The target is a DUF4440 domain-containing protein from Actinomycetota.

Target sequence: MISTTGDEVIDLEEQGWQALSSTPEAARRFYEHILDHTAVMLLPGGLVLDNRTAILDSLSGPPWSAYQLRDPQVLHPTNDTAIVTYEATAHRDDAPTYTALTSSVYVRRTDGWKLTFHQQTPR

Starting nanobody, numbered sequentially along its chain: QWQLVESGGGLVQAGGSLRLSCTASGFTVSDYDMGWYRQTAGNEREWVAFIRSGGSINYADSVKGRFTISRDNAKNTVYLQMNSLKPEDTAVYYCAAYTGSNFVTSWGQGTPVTVSS

All structures and outcomes described here are computed predictions, and none has been measured.

The first round puts glutamate in place of the binder's Gly55, in CDR2, and glutamine in place of Asn102, in CDR3. Gly55 only grazes target Asp94, whereas Asn102 lies against target Leu20 and Trp64 and hydrogen-bonds to both, as well as to the backbone from Ser60 to Pro62. Predicted affinity falls, and the starting design remains the current lead. The variant cannot be placed reliably on the target. A longer amide may disturb the hydrogen bonds, but either mutation could be responsible.

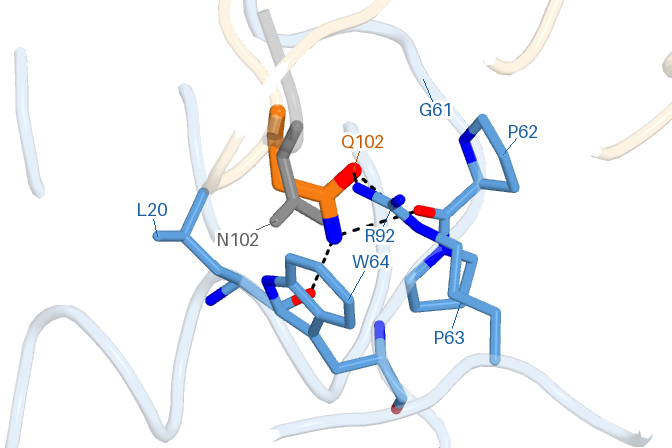
Glutamine (orange) in place of Asn102 (gray), with target residues including Leu20, Pro62 and Trp64 (blue). Here and below, any dashes link polar atoms that lie close in one sampled model; the text follows the consensus of the predictions, so the two can differ.

Round two tries threonine in place of the binder's Tyr98, a CDR3 residue resting on target Gly61 and Pro62. Predicted affinity falls, and the binding geometry is uncertain. In this version of CDR3, the ring may help seat the binder against the target loop.

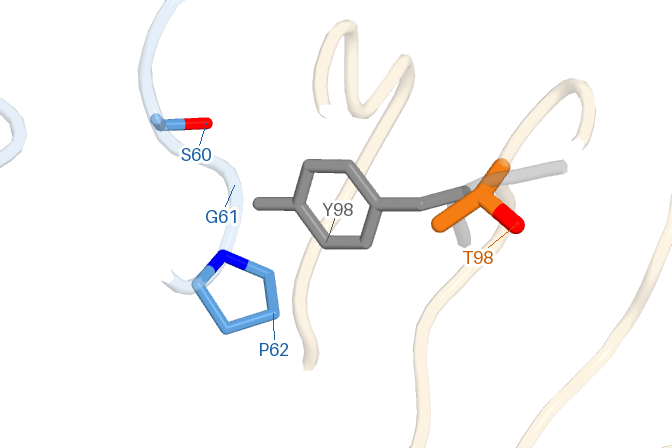
Threonine in place of binder Tyr98, beside target Ser60, Gly61 and Pro62.

Next come methionine in place of Phe50, in CDR2, and phenylalanine in place of Thr99, in CDR3. Phe50 covers target Pro24, Gly61, Pro62 and Pro63, while Thr99 hydrogen-bonds to the backbone of target Pro44. Predicted affinity falls, with no dependable model of the complex. Aromatic rings stack well on proline, so losing Phe50 is a plausible cost, though the added bulk at position 99 could also matter.

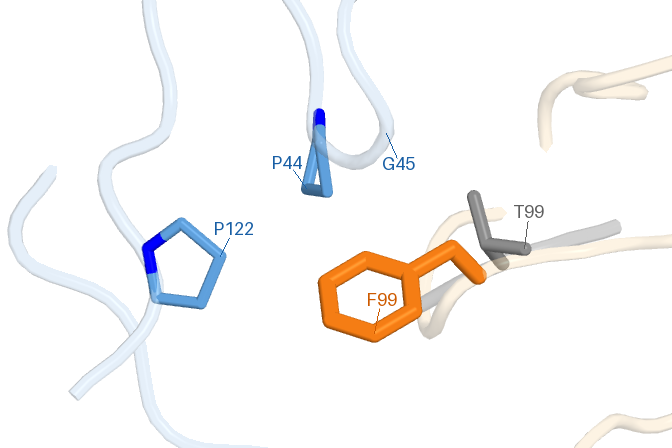
Phenylalanine in place of Thr99, with target Pro44, Gly45 and Pro122.

Round four places leucine where CDR3 has Val104, which touches target Ser58 and shares a backbone hydrogen bond with it. The result is a fall in predicted affinity. The new contacts are unclear, but the longer side chain may fit poorly where the two backbones meet.

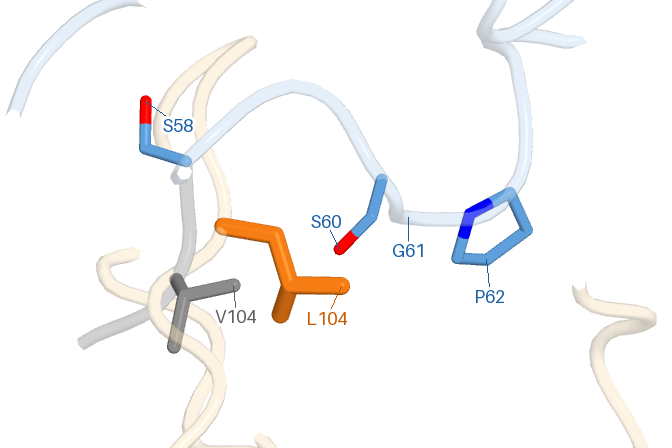
Leucine in place of Val104, near target Ser58, Ser60, Gly61 and Pro62.

Round five pairs two CDR3 mutations, aspartate in place of Gly100 and methionine in place of Phe103. The glycine backbone hydrogen-bonds to the target's Tyr98, and Phe103 sits on a largely hydrophobic patch of target Met41, Leu43, Leu49, Ser58 and Leu59. Predicted affinity rises, and both mutations enter the current lead. The Asp100 backbone now bonds to target Arg92, taking over from binder Ser101, which settles against target Pro44 and Tyr98. Binder Asn102 leaves target Leu20 and leans on Pro62, while Met103 reaches only target Leu43, Ser58 and Leu59. A negative charge near Arg92 may help, although this round alone cannot separate the mutations.

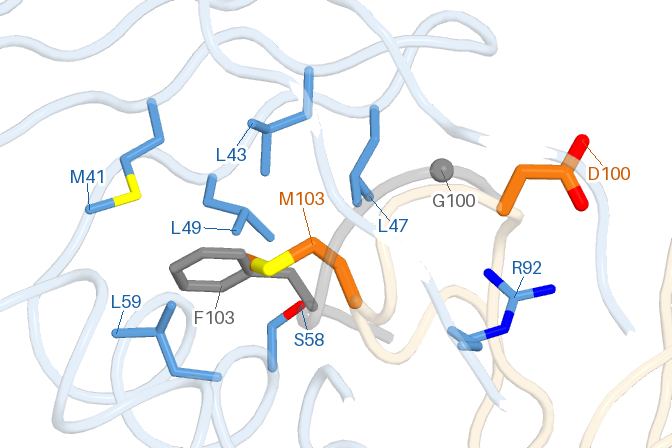
Methionine in place of Phe103 and aspartate in place of Gly100, with target residues including Leu43, Leu59 and Arg92.

Serine in place of Phe50 and alanine in place of Thr99 follow. Phe50 still covers the target's prolines, but Thr99 now only brushes target Arg92. Predicted affinity falls sharply, and no clear binding arrangement emerges. A small polar serine probably cannot replace the ring's broad surface, though position 99 again changes alongside it.

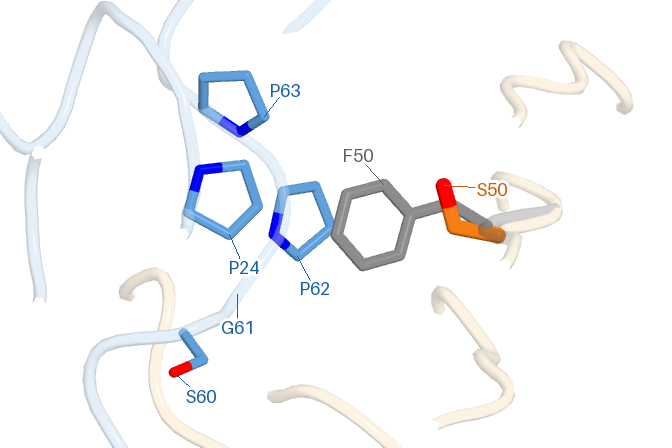
Serine in place of Phe50, overlaid on the earlier design's pose, with target Pro24 and Ser60 to Pro63.

Round seven tests asparagine in place of Asp33, a CDR1 residue that touches target Pro62 and forms a salt bridge with Arg92. There is a large fall in predicted affinity, and the binder's position becomes uncertain. Because asparagine keeps nearly the same shape, the lost negative charge is the likely cause.

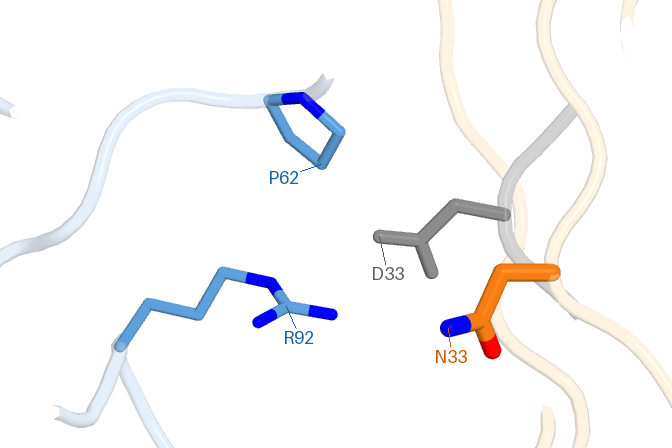
Asparagine in place of Asp33, beside target Pro62 and Arg92.

Round eight puts phenylalanine back in place of Met103, which contacts target Leu43, Ser58 and Leu59. Predicted affinity rises, making this the current lead. The ring regains target Met41 and Leu49, and probably fills the hydrophobic patch better than a narrow, flexible chain. The design now differs from the start only by Asp100, so the gain in round five can be assigned to that mutation.

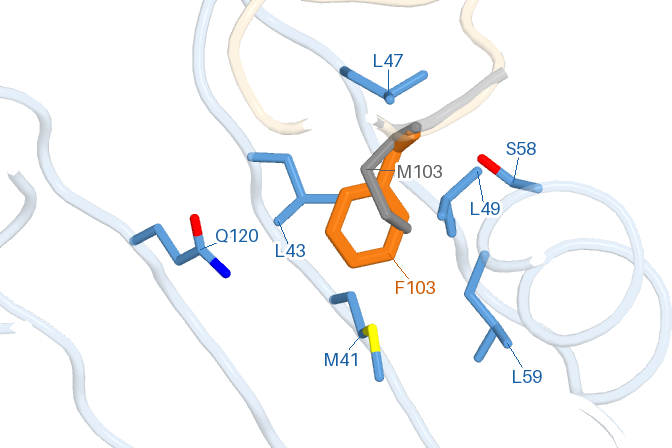
Phenylalanine in place of Met103, among target residues including Met41, Leu43, Leu49 and Leu59.

Round nine combines tryptophan in place of Arg52, in CDR2, with alanine in place of Asp100. Arg52 hydrogen-bonds to the backbone of target Pro63, and the Asp100 backbone to target Arg92. Predicted affinity falls steeply, leaving no trustworthy picture of the contacts. Both mutations remove charges near target Arg92 and Asp93, which may spoil the electrostatic match, but their separate effects are unknown.

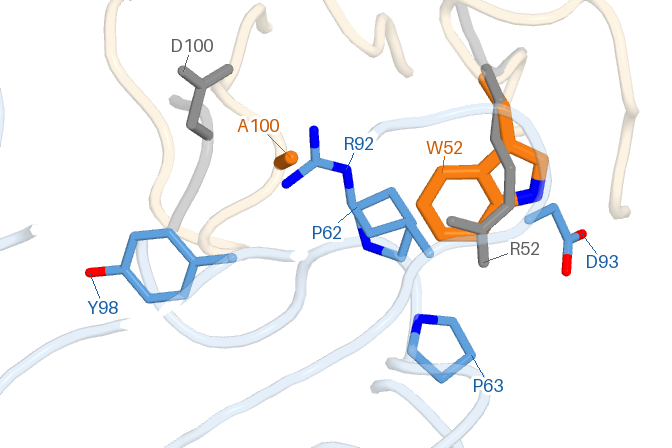
Tryptophan in place of Arg52 and alanine in place of Asp100, overlaid on the earlier design's pose, with target residues including Pro63, Arg92 and Asp93.

Arginine in place of the binder's Tyr98 arrives together with phenylalanine in place of Asn102. The tyrosine lies on target Gly61 and Pro62, while the asparagine bonds to the Pro62 backbone and touches Trp64. Predicted affinity falls a long way, and the modelled placement is unreliable. Phenylalanine cannot supply an amide's hydrogen bonds, and arginine may suit the uncharged glycine and proline poorly; either could contribute.

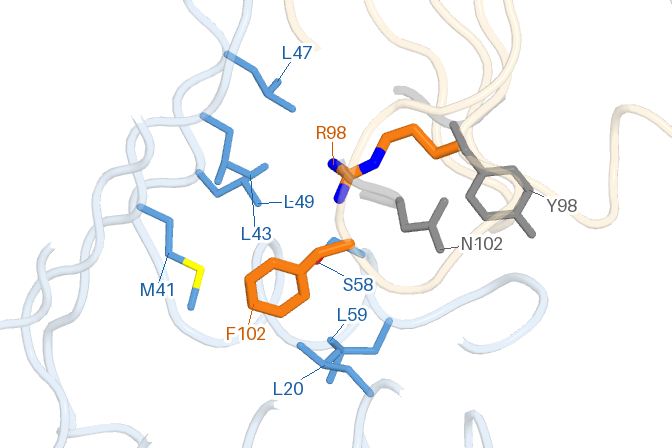
Phenylalanine in place of Asn102 and arginine in place of binder Tyr98, with target residues including Leu20, Met41, Leu43 and Leu59.

Round eleven tries isoleucine in place of Val104, still paired with target Ser58. Predicted affinity falls. Isoleucine keeps the same packing and backbone hydrogen bonds, so the contacts do not explain the loss. Taken with the leucine result, it suggests that a side chain larger than valine is unwelcome here.

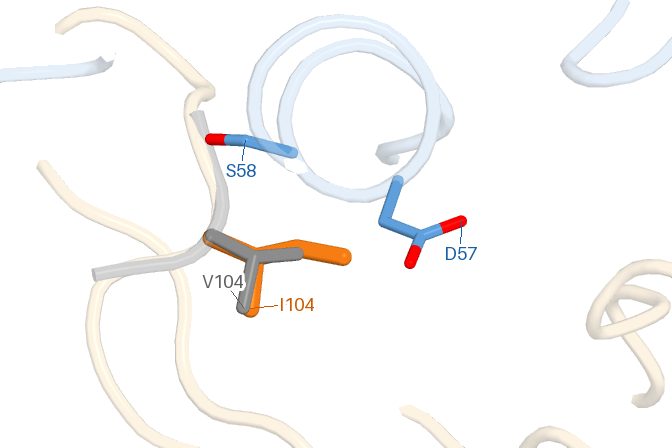
Isoleucine in place of Val104, next to target Asp57 and Ser58.

Lysine in place of Gly55 then alters a residue that only skims target Asp94. Predicted affinity is essentially unchanged, and the current lead keeps its glycine. Lysine finds no lasting partner, probably because it lies at the edge of the interface. This hints that Gln102 was the costlier mutation in round one, although lysine and glutamate need not behave alike.

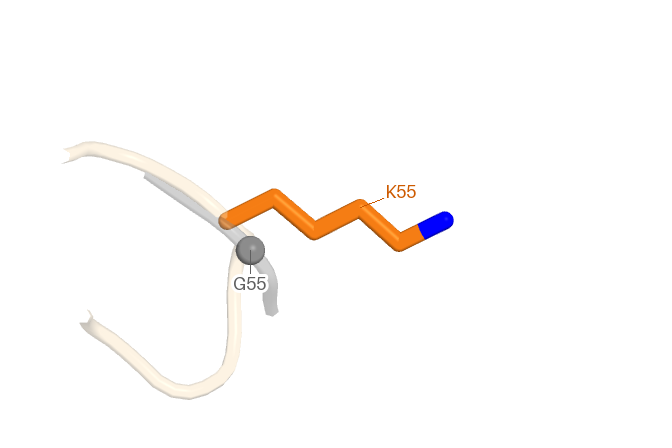
Lysine in place of Gly55, with no target residue near enough to draw.

Round thirteen introduces arginine in place of Thr105, a CDR3 residue in marginal contact with target Leu47. Predicted affinity stays about level, and the mutation is not carried forward. Arginine makes no persistent contact with the target, so presumably little is gained or lost.

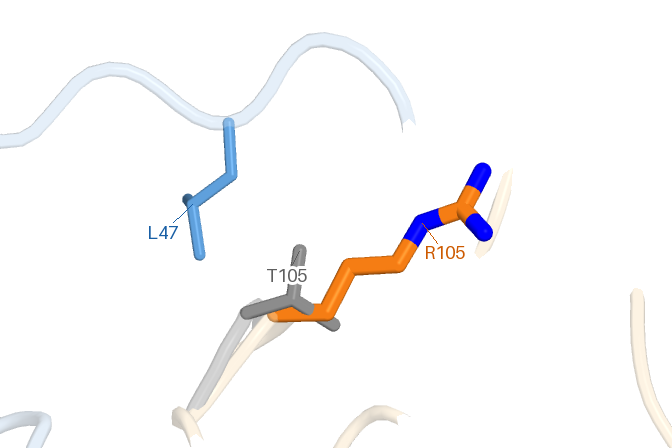
Arginine in place of Thr105, with target Leu47.

Round fourteen sets tyrosine in place of Asp33, which in the current lead rests against target Pro62. Predicted affinity falls heavily, and the complex has no well-defined arrangement. The ring may crowd the site, but the similar loss with asparagine points to the missing carboxylate as a shared cause.

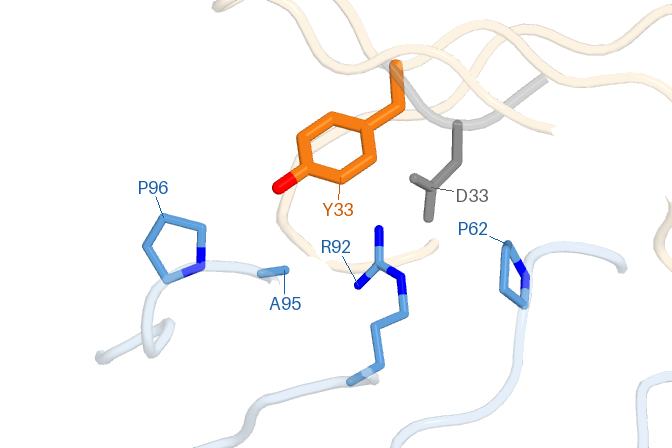
Tyrosine in place of Asp33, with target Pro62, Arg92, Ala95 and Pro96.

Round fifteen returns to threonine in place of the binder's Tyr98, whose ring still lies on target Gly61 and Pro62. This time predicted affinity rises, and the variant becomes the current lead. Thr98 touches only Pro62, and binder Asn102 gains a hydrogen bond to target Arg92 as the Asp100 backbone loses its own. Binder Phe50 and Phe103 lose contact with target Pro63 and Leu49, respectively. Only Asp100 distinguishes this variant from that of round two, so the effect of threonine depends on position 100. Aspartate may arrange CDR3 so that a smaller residue fits better at position 98.

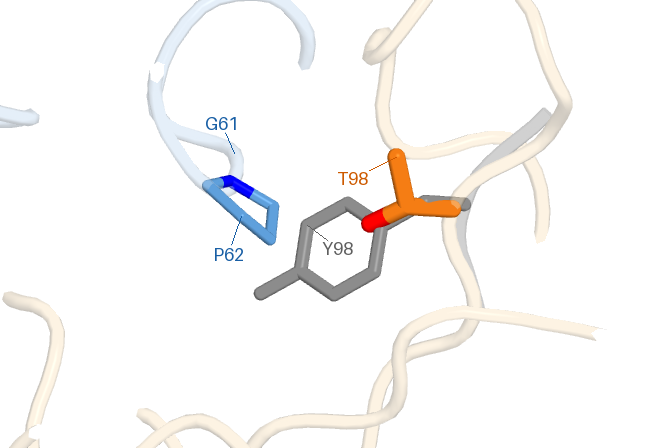
Threonine in place of binder Tyr98, beside target Gly61 and Pro62.

Round sixteen reverses a charge with glutamate in place of Arg52, which bonds to the backbone of target Pro63 and forms a salt bridge with Asp93. Predicted affinity falls sharply, so arginine stays. Glu52 pairs with target Arg92 instead, and the binder shifts. Its Asp100 meets target Tyr98, but its Asp33, Arg45 and Trp47 come away from target Pro62, Asp57 and Pro24, respectively. The new salt bridge apparently cannot repay the contacts lost across the interface.

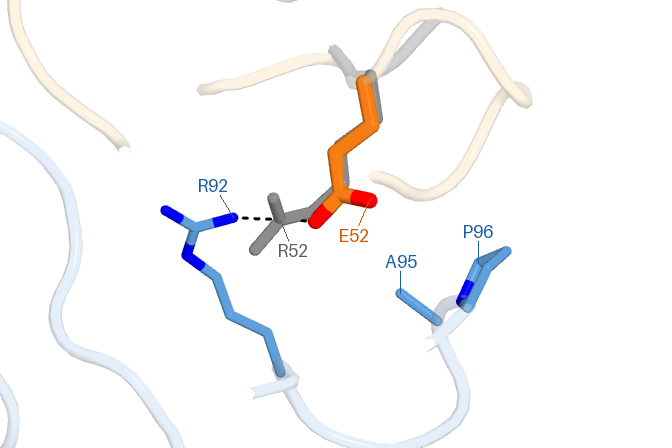
Glutamate in place of Arg52, with the old binder overlaid on the new pose, near target Arg92, Ala95 and Pro96.

The best design overall comes from round fifteen. It carries threonine in place of Tyr98 and aspartate in place of Gly100, its interface is modelled with confidence, and its predicted affinity is far above that of the start.

Final sequence: QWQLVESGGGLVQAGGSLRLSCTASGFTVSDYDMGWYRQTAGNEREWVAFIRSGGSINYADSVKGRFTISRDNAKNTVYLQMNSLKPEDTAVYYCAATTDSNFVTSWGQGTPVTVSS

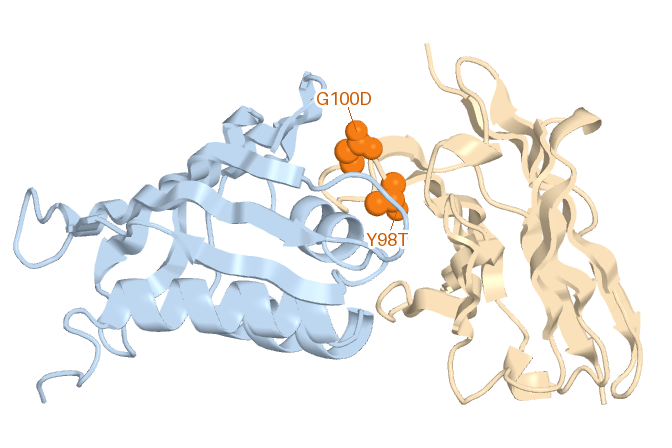
The whole final complex, with the target pale blue, the binder pale orange and the side chains that differ from the start as orange spheres.

The predictions favor a binder that complements both charges on the target's Arg92 and Asp93 loop. In the final model, binder Asp33 and Asp100 form salt bridges with Arg92, and binder Arg52 pairs with Asp93. They also favor phenylalanine at binder position 103, over target Met41, Leu43 and Leu59, and a compact valine at 104, where the backbone bonds to target Ser58. Threonine is preferred to tyrosine at binder position 98 when Asp100 is present, but not with Gly100. An aromatic ring at 50, against target Pro24 and Pro62, and a short amide at 102, beside target Trp64 and Arg92, also appear valuable, though neither is tested alone. The framework adds support, with binder Tyr37, Glu44 and Trp47 meeting target Ser60, Arg28 and Pro24.

The predictions argue against neutralizing Asp33, reversing the charge of Arg52, trading Phe103 for methionine or enlarging Val104. Positive charges at the peripheral binder positions 55 and 105 are tolerated but bring no predicted gain.